# Substitutions in a minibinder against a TerB family protein

The target is a TerB family tellurite resistance protein from Bacteroidota.

Target sequence: MILTPPSVIDVNPYTADEALAVARLIWTLINADHQLSVNESQYFQQSLGYLGVSAVAFDAYLNEEEEKAYEKVRRMASSKRSHCATLLRLAYQSDQLVNRIALKTLNDMLTKAELFRSDTLHPKRHDEGLII

Starting binder sequence: QKEEETRNLITFFFLRAIQRARKNGSDDLLEALRELFREFQDGGDPDDIKKLLNYLKKHFSSPAFDPVRPFFKKILDLLKQ

Modelled complex:
């Protein structure tokens, strides 16, 4: 069963520029381990559809520095930032295998984008390493 | 649909190939990939897309092509479906 991005929130809350930034971060996360994953590719394409971002527009956005996406996300309202964090966690979960590189990338990304949970992570929460 | 899922996978691997070509400084390959990607997004004939991908594979030397080879293989396999 393939997880879909809108399972938590049905309505796309983002402006066009915000949607591109969110898609850019999802892209970075699903490519973190350099593996060719069918599940991650399906999640990404479903995310583009949900976000209203065409693949051609996204390719053009990839020419920009990644920091542009982080700056946009940091400026978003709290509810949009919480929604973005949920989409990133779902992207991580789209690969059913535990992946330390992807987990580290998720945690670094959440920190850099200032997406809420700013306290120390993994103070002996779980052996699996998945952040809940 | 299965056909839509296949097109989504092809789109994903095109994007990855394009970004790999961009990182390796292969500007000619990058331009060619972007032109072909746009044609695919515009509904180009899968047989024509496959022919052009095979041409690019033969046209570029191994050092220039090797970084994108895994993605080309995936795209070509998907286009046979």
């Amino acid at each position: 069963m393939i997880l879909t991005p809108p399972s938590v929130i049905d309505v796309n809350p983002y402006t066009a520029d915000e949607a591109l930034a969110v898609a850019r971060l999802i892209w970075t996360l699903i490519n973190a381990d350099h593996q060719l994953s069918v599940n991650e590719s399906q999640y990404f394409q479903q995310s583009l559809g949900y976000l209203g971002v065409s693949a051609v527009a996204f390719d053009a956005y990839l020419n920009e520095e990644e920091e542009k996406a982080y700056e946009k996300v940091r400026r978003m309202a709290s509810s949009k930032r919480s929604h973005c964090a949920t989409l990133l966690r779902l992207a991580y979960q789209s690969d059913q295998l535990v992946n330390r590189i992807a987990l580290k990338t998720l945690n670094d990304m959440l920190t850099k984008a200032e997406l809420f949970r700013s306290d120390t992570l993994h103070p002996k929460r779980h052996d699996e390493g998945l952040i809940i | 649909q299965k056909e839509e899922e296949t097109r989504n996978l092809i789109t994903f691997f095109f994007l990855r190939a394009i970004q790999r070509a961009r990182k390796n400084g292969s500007d000619d390959l990058l331009e060619a990939l972007r032109e072909l990607f746009r044609e695919f997004q515009d509904g180009g004939d899968p047989d024509d897309i496959k022919k052009l991908l095979n041409y690019l594979k033969k046209h570029f030397s191994s050092p220039a092509f090797d970084p994108v080879r895994p993605f080309f293989k995936k795209i070509l396999d998907l286009l046979k479906q």

All structures and effects described here are model predictions, and none has been checked by experiment.

1. With Phe12→Thr, Gln19→Asp and Ser26→Phe in the starting binder, computed binding goes up. Phe12, on the binder's first helix, lay against target Trp27, Ile30, Ser41 and Phe44. The smaller threonine keeps Trp27, adds target Leu36 and hydrogen-bonds to Ser41, so it may suit this partly polar spot better. Asp19 meets target Leu62 as glutamine did, while loop residue 26 stays off the interface. Credit cannot be divided among the three, and all carry forward in the current lead.

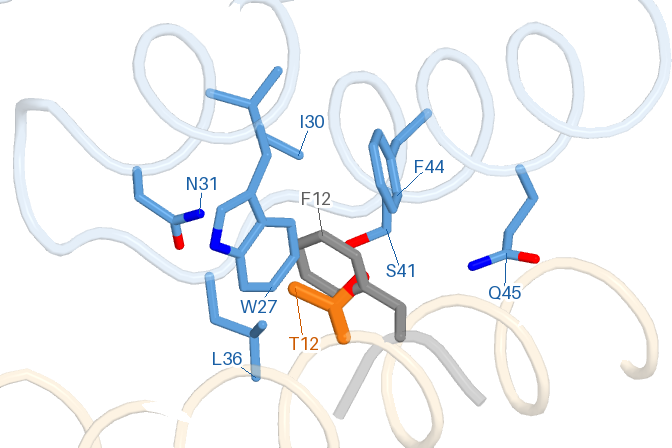
Phe12→Thr near target Trp27, Leu36, Ser41 and Phe44, with the old side chain gray, the new one orange and target residues blue. The close-ups each come from a single predicted structure, whose polar contacts are dashed; only those that persist from model to model count as bonds in the text.

2. Glu4→Tyr, Leu9→Ala and Arg22→Tyr make predicted binding far weaker, and the model cannot place the binder reliably. Glu4 had no stable contact, but Leu9 covered target Leu36 and Val38. Arg22 formed a salt bridge with target Asp59 and hydrogen bonds to its backbone and to Asn63. Alanine offers less hydrophobic surface and tyrosine has no positive charge, so either loss could matter. The current lead is unchanged.

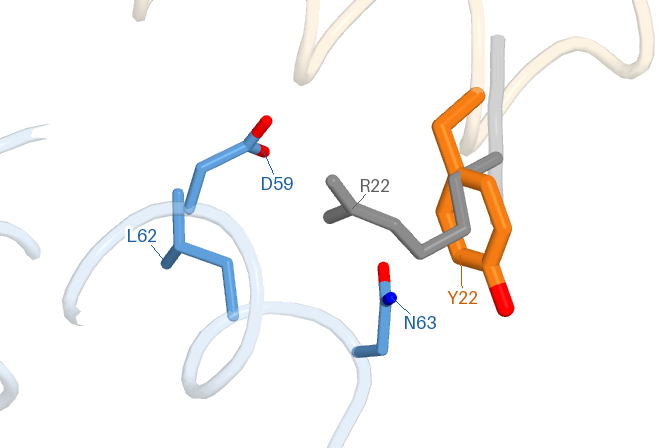
Arg22→Tyr beside target Asp59, Leu62 and Asn63.

3. Phe13→Met, Ile18→Tyr and Phe71→Tyr are predicted to impair binding severely, leaving no dependable model of the complex. Phe13 and Ile18 only grazed target Leu36 and Asp59, respectively, while Phe71, on the fourth helix, rested on target Gln35 and Leu36. A new hydroxyl at 71 or extra bulk at 18 might fit poorly, but these modest contacts do not explain so large a drop. None is kept.

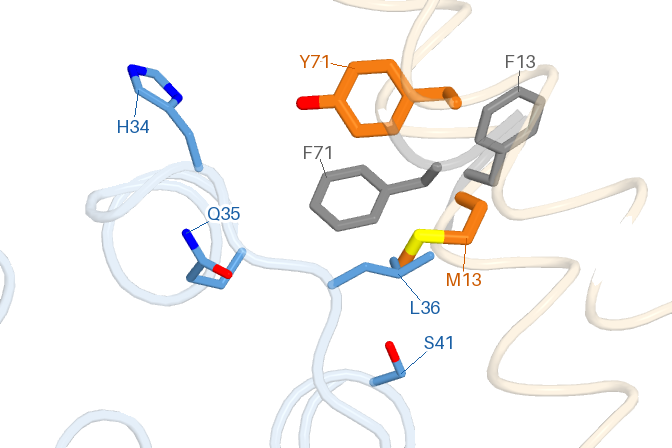
Phe71→Tyr and Phe13→Met near target Gln35 and Leu36, with the variant overlaid on the earlier design's pose.

4. The design carrying Arg16→Leu and Gln41→Asp is much less likely to bind, by the model. Leucine keeps Arg16's contact with target Trp27 but cannot make its hydrogen bonds to target Asn31 and the Gln35 backbone. On the second helix, Gln41 brushed target Ala55, whereas Asp41 sets a negative charge against hydrophobic target Val56. This design cannot separate the two possible costs, and the current lead stands.

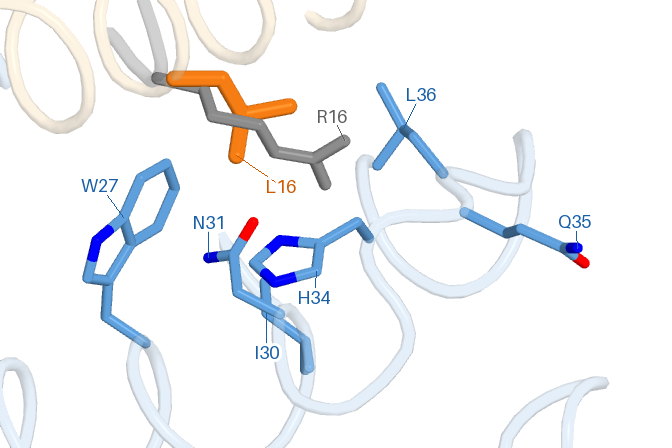
Arg16→Leu among target Trp27, Asn31, Gln35 and Leu36.

5. Predicted binding is stronger with Leu9→Tyr and Phe13→Leu. Tyr9 retains leucine's contacts with target Leu36 and Val38, extends to target Ser37 and Ser41, and hydrogen-bonds to the Leu36 backbone. A ring with a polar tip plausibly suits a loop that offers both greasy side chains and exposed backbone. Leu13 settles against Leu36, which phenylalanine only skimmed. Nearby, binder Thr12 switches its hydrogen bond from Ser41 to target Gln45, and binder Asn8 gains one to target Gln42. The pair becomes part of the current lead.

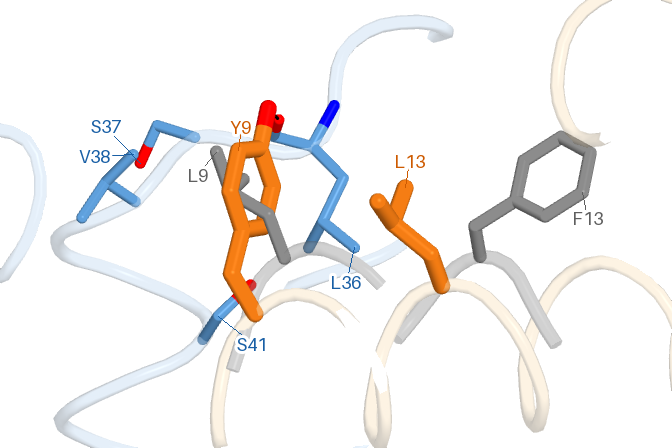
Leu9→Tyr and Phe13→Leu against target Leu36, Ser37, Val38 and Ser41.

6. Together, Arg16→Leu, Ile18→Gly and Ser62→Gly are computed to be favorable. Leu16 gives up arginine's hydrogen bonds to target Asn31 and the Asp33 and His34 backbone, and nestles against target Trp27 and Leu36 instead. Gly18 loses a marginal contact with target Asp59, and binder position 62 is in a loop away from the target. Binder Leu15 now reaches target Phe58 and binder Arg34 engages Asp59 more closely, perhaps because Gly18 makes room. Leu16 also appeared in design 4, so its companions or the surrounding sequence evidently matter. This design is now the current lead.

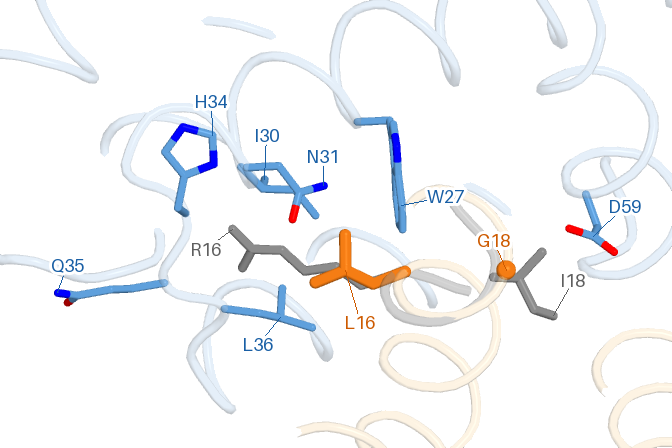
Arg16→Leu and Ile18→Gly with target Trp27, Asn31, Leu36 and Asp59.

7. Computed binding goes down sharply with Glu4→Gln, Arg20→Ile and Val68→Ile. Position 4 loses a faint contact with target Gln42, and position 68 touches the target in neither form. Arg20 lay at the edge of target His34, yet Ile20 meets target Ala55, on a different part of the surface. That suggests the binder has shifted, though the contacts do not show why. The substitutions are dropped.

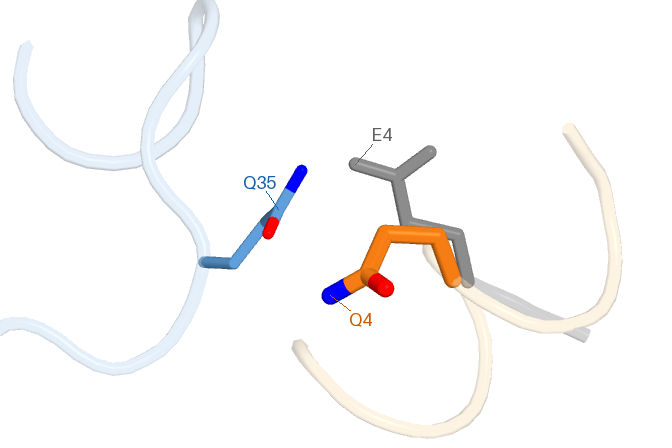
Glu4→Gln near target Gln35, with the old binder overlaid on the new pose.

8. Asp27→Thr, Gln41→Asp and Asp48→Val give far weaker predicted binding. Binder positions 27 and 48, on the second and third helices, have no lasting target contact before or after. Gln41 lightly touched target Ala55 and Val56, and Asp41 skims only Val56. As in design 4, a carboxylate may be unwelcome beside this nonpolar patch, although so small a contact change leaves the size of the loss unexplained. The current lead is retained.

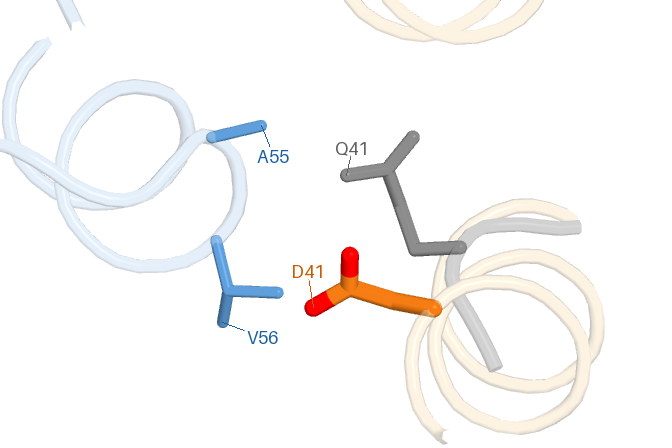
Gln41→Asp next to target Ala55 and Val56.

9. Leu13→His, Arg20→Lys and Arg22→Pro are computed to be highly unfavorable, and no reliable complex emerges. Histidine is a more polar partner than leucine for target Leu36, while lysine keeps the charge at peripheral position 20. Arg22 lay along target Leu62 and Asn63 and hydrogen-bonded to the Leu62 backbone. Proline cannot donate that bond and may also distort the first helix. Nothing carries forward.

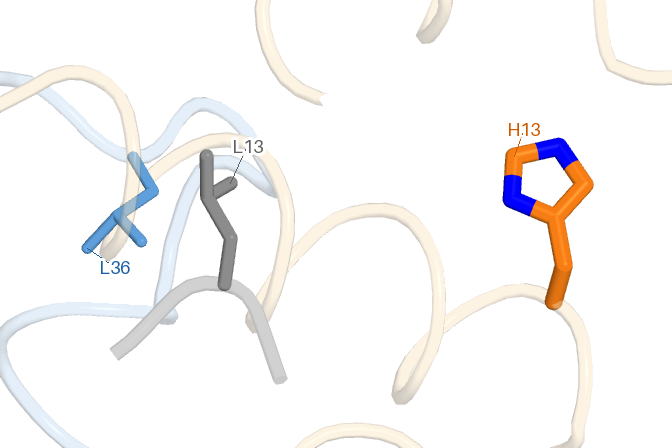
Leu13→His beside target Leu36, with the variant overlaid on the earlier design's pose.

10. With Pro46→Val, Pro63→Lys and Asp66→Glu, computed binding is essentially unchanged. These binder positions lie in the third helix, a loop and the fourth helix, and neither old nor new side chains make stable contact with the target, which probably explains the tolerance. The current lead stays in place.

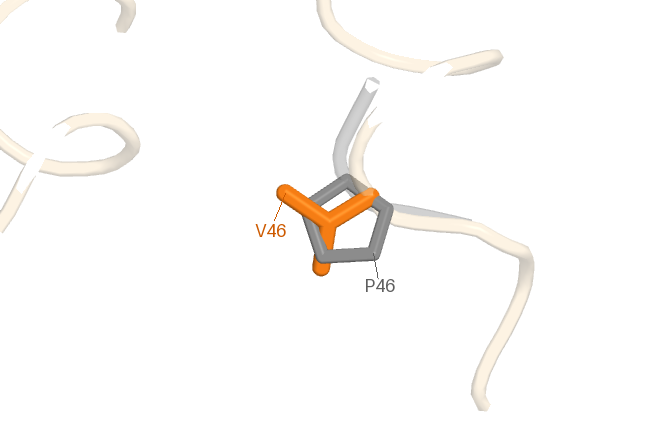
Pro46→Val, with no target residue near enough to be drawn.

11. Glu35→Asp and Gln41→Asp are predicted to impair binding. Position 35, on the second helix, remains off the interface, and Asp41 loses glutamine's light contact with target Ala55 and Val56. Farther away, binder Tyr9 loses its hold on target Leu36 and Ser41, including the backbone hydrogen bond, and a few new contacts apparently do not compensate. Asp41 has now accompanied three predicted losses, which makes it suspect, though it was never tried alone. Both substitutions are set aside.

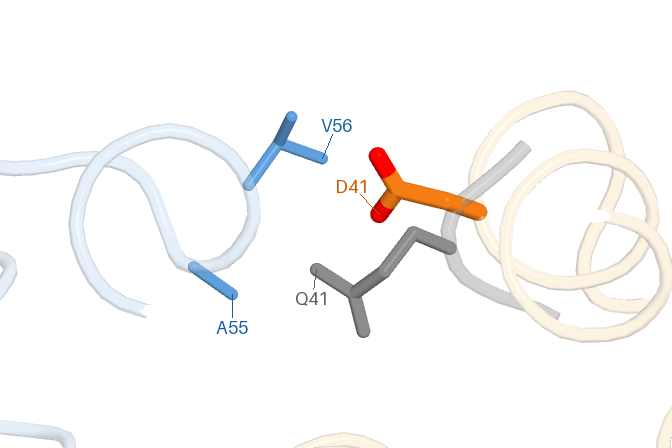
Gln41→Asp by target Ala55 and Val56.

12. By the model, Glu5→Lys, Leu16→His and Arg22→Lys make the binder far less likely to bind. Lys5 still touches target Gln42 but loses the backbone hydrogen bond to it and the contact with target Val38. His16 keeps target Trp27 and trades target Leu36 for a hydrogen bond to target Asn31. Lys22 retains only target Asn63, losing the bond to the target's Leu62 backbone, which hints that arginine supplies reach and geometry as well as charge. The current lead holds.

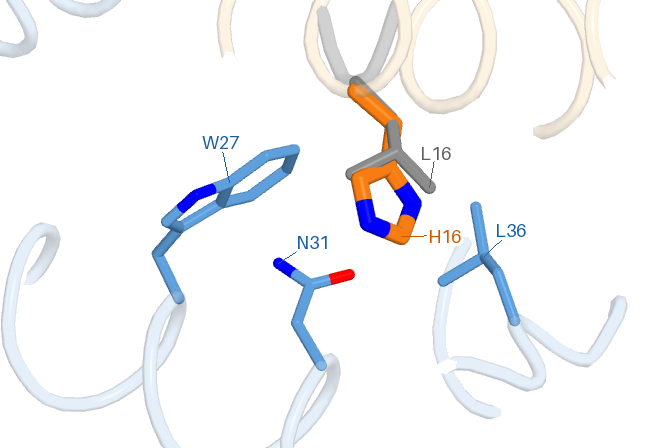
Leu16→His among target Trp27, Asn31 and Leu36.

13. Predicted binding is much weaker after Glu5→Asn, Tyr9→Gln and Thr11→Val. Asn5 hydrogen-bonds to target Gln42 but no longer reaches target Val38, and Val11 meets target Gln45 as threonine did. The biggest change is at position 9, where glutamine keeps only Val38 and loses target Leu36, Ser37, Ser41 and the backbone hydrogen bond. A slim polar chain seems a poor replacement for the broad ring. The design is not adopted.

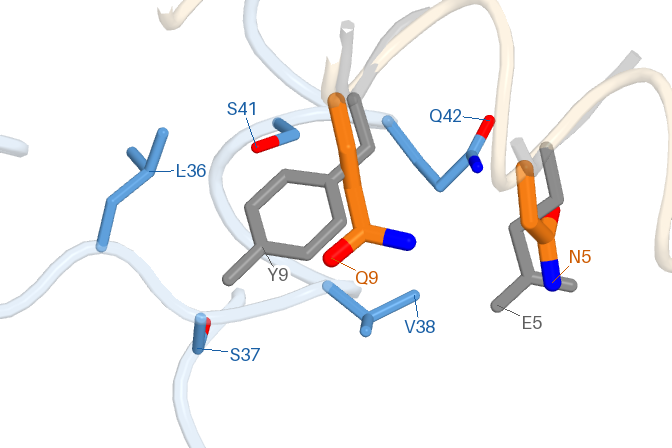
Tyr9→Gln and Glu5→Asn along target Leu36, Val38, Ser41 and Gln42.

14. Glu5→Lys, Asn8→Ile and Asp19→Ile send computed binding steeply down, with the binder's placement left uncertain. In the current lead, Glu5 and Asn8 both hydrogen-bond to target Gln42, and Asp19 hydrogen-bonds to target Trp27. Isoleucine side chains can make no such bonds, and lysine reverses the charge at 5. The two ends of the contact strip may therefore suffer at once. All three are discarded.

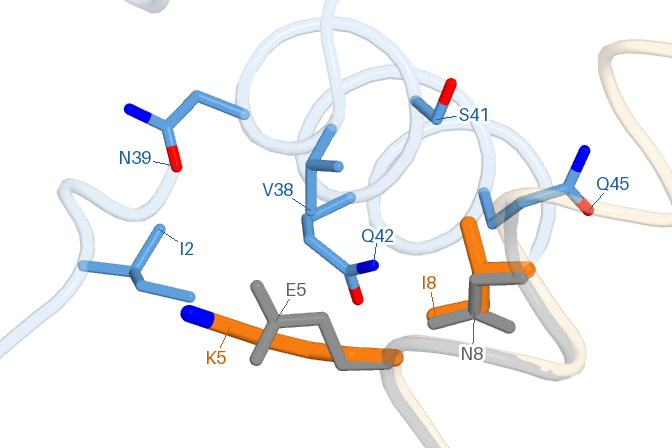
Asn8→Ile and Glu5→Lys near target Val38, Gln42 and Gln45, with the variant overlaid on the earlier design's pose.

15. Thr12→Ser, Leu16→Trp and Arg22→Met are predicted to impair binding greatly, and the model finds no convincing arrangement. Thr12 and Leu16 both fitted against target Trp27 and Leu36. Serine keeps the hydroxyl but lacks threonine's methyl group, while tryptophan may crowd the shared site. Methionine cannot reproduce Arg22's hydrogen bond to the target's Leu62 backbone. The current lead is kept.

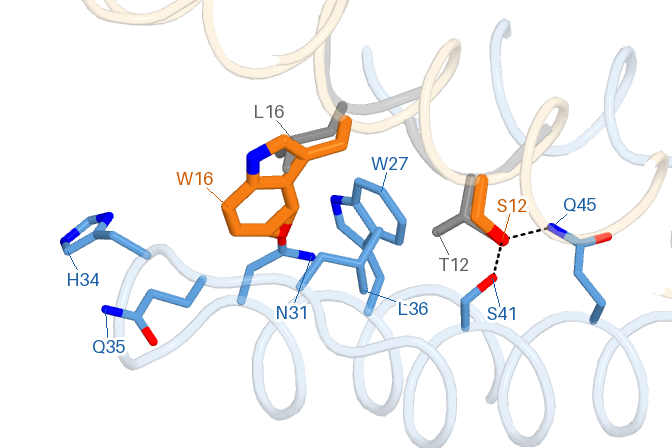
Leu16→Trp and Thr12→Ser near target Trp27, Leu36, Ser41 and Gln45.

16. The combination Thr12→Arg, Leu15→Asn and Arg22→Tyr is computed to be very unfavorable, without a trustworthy docked structure. Arginine brings length and charge into threonine's compact site by target Trp27, Leu36 and Ser41. Leu15 touched Trp27 and target Phe58 and Asp59, and polar asparagine probably suits the two rings less well. Arg22's contacts with target Leu62 and Asn63 are again at stake. None is retained.

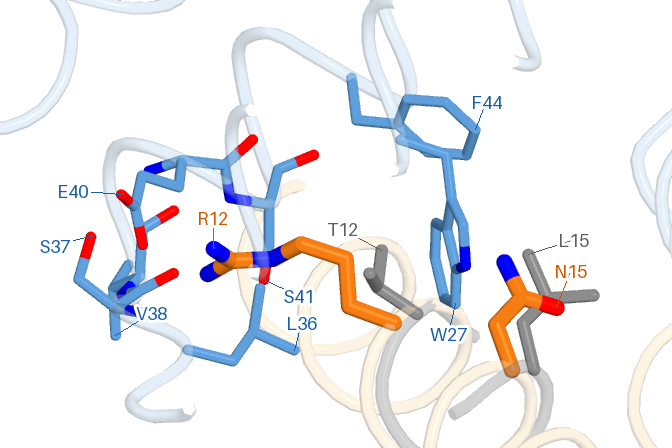
Leu15→Asn and Thr12→Arg near target Trp27, Leu36 and Phe44, with the variant overlaid on the earlier design's pose.

17. With Tyr9→Arg, Arg20→Lys and Arg34→Leu, predicted binding is far weaker and the binding mode is unresolved. Arg9 puts a flexible, charged chain where the ring covered target Leu36 through Val38, while Lys20 is a mild change at the rim. Arg34, on the second helix, made a salt bridge with target Asp59 and hydrogen bonds to its backbone and to target Asn63. Leucine can supply none of these, a plausible major cost. The current lead remains.

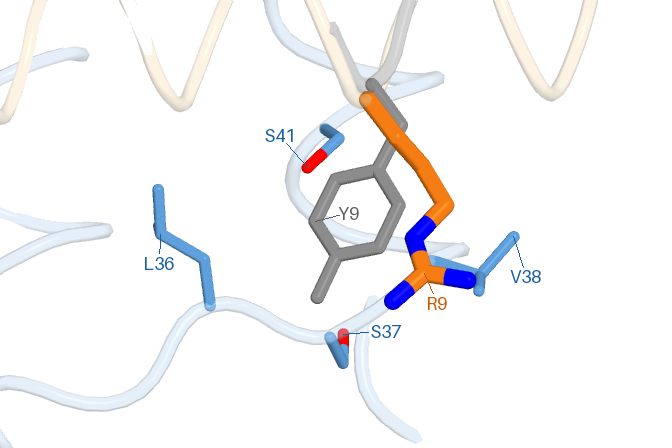
Tyr9→Arg against target Leu36, Ser37, Val38 and Ser41.

18. Glu4→Met, Tyr9→Trp and Asp19→Asn leave the design much less likely to bind, by the model, which cannot settle on a complex. Glu4 only brushed target Gln42. Tryptophan is aromatic but larger than tyrosine, and lacks the hydroxyl that presumably bonded to the target's Leu36 backbone. Uncharged asparagine may accept a hydrogen bond from target Trp27 less well than aspartate. These substitutions are not taken up.

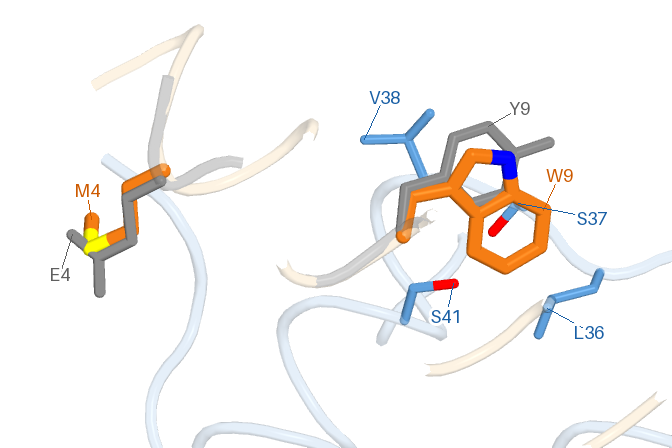
Tyr9→Trp and Glu4→Met near target Leu36, Val38 and Ser41, with the variant overlaid on the earlier design's pose.

The best design overall is design 6, with a confidently modelled interface and far stronger predicted binding than the start. It carries Leu9→Tyr, Phe12→Thr, Phe13→Leu, Arg16→Leu, Ile18→Gly, Gln19→Asp, Ser26→Phe and Ser62→Gly.

Final binder sequence: QKEEETRNYITTLFLLAGDRARKNGFDDLLEALRELFREFQDGGDPDDIKKLLNYLKKHFSGPAFDPVRPFFKKILDLLKQ

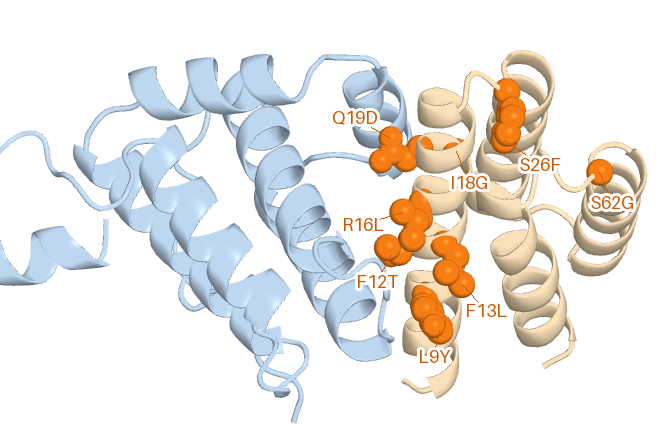
The whole final complex, with the target pale blue, the binder pale orange and side chains that differ from the start as orange spheres.

Because substitutions always came in groups, preferences at single positions are inferences. The predictions favor a first helix with a compact, largely hydrophobic center: Thr12, Leu13, Leu15 and Leu16 together cover target Trp27, Leu36 and Phe58. Beside them, Tyr9 supplies a ring for the target's Leu36–Val38 stretch and a hydrogen bond to its backbone.

Around this center, the predictions favor polar partners: binder Glu5 and Asn8 for target Gln42, the Thr12 hydroxyl for target Gln45, and binder Asp19 for target Trp27. Binder Arg22 bonds to the target's Leu62 backbone, and binder Arg34 pairs with target Asp59 and Asn63. Binder Phe37 provides a nonpolar face for target Ala55 and Val56.

The predictions argue against replacing either of those arginines, exchanging Tyr9 for glutamine, arginine or tryptophan, crowding positions 12 and 16, making positions 13 and 15 polar, or placing aspartate at binder position 41. Changes away from the target can be tolerated, as at binder positions 46, 63 and 66, but a lack of contacts does not guarantee it.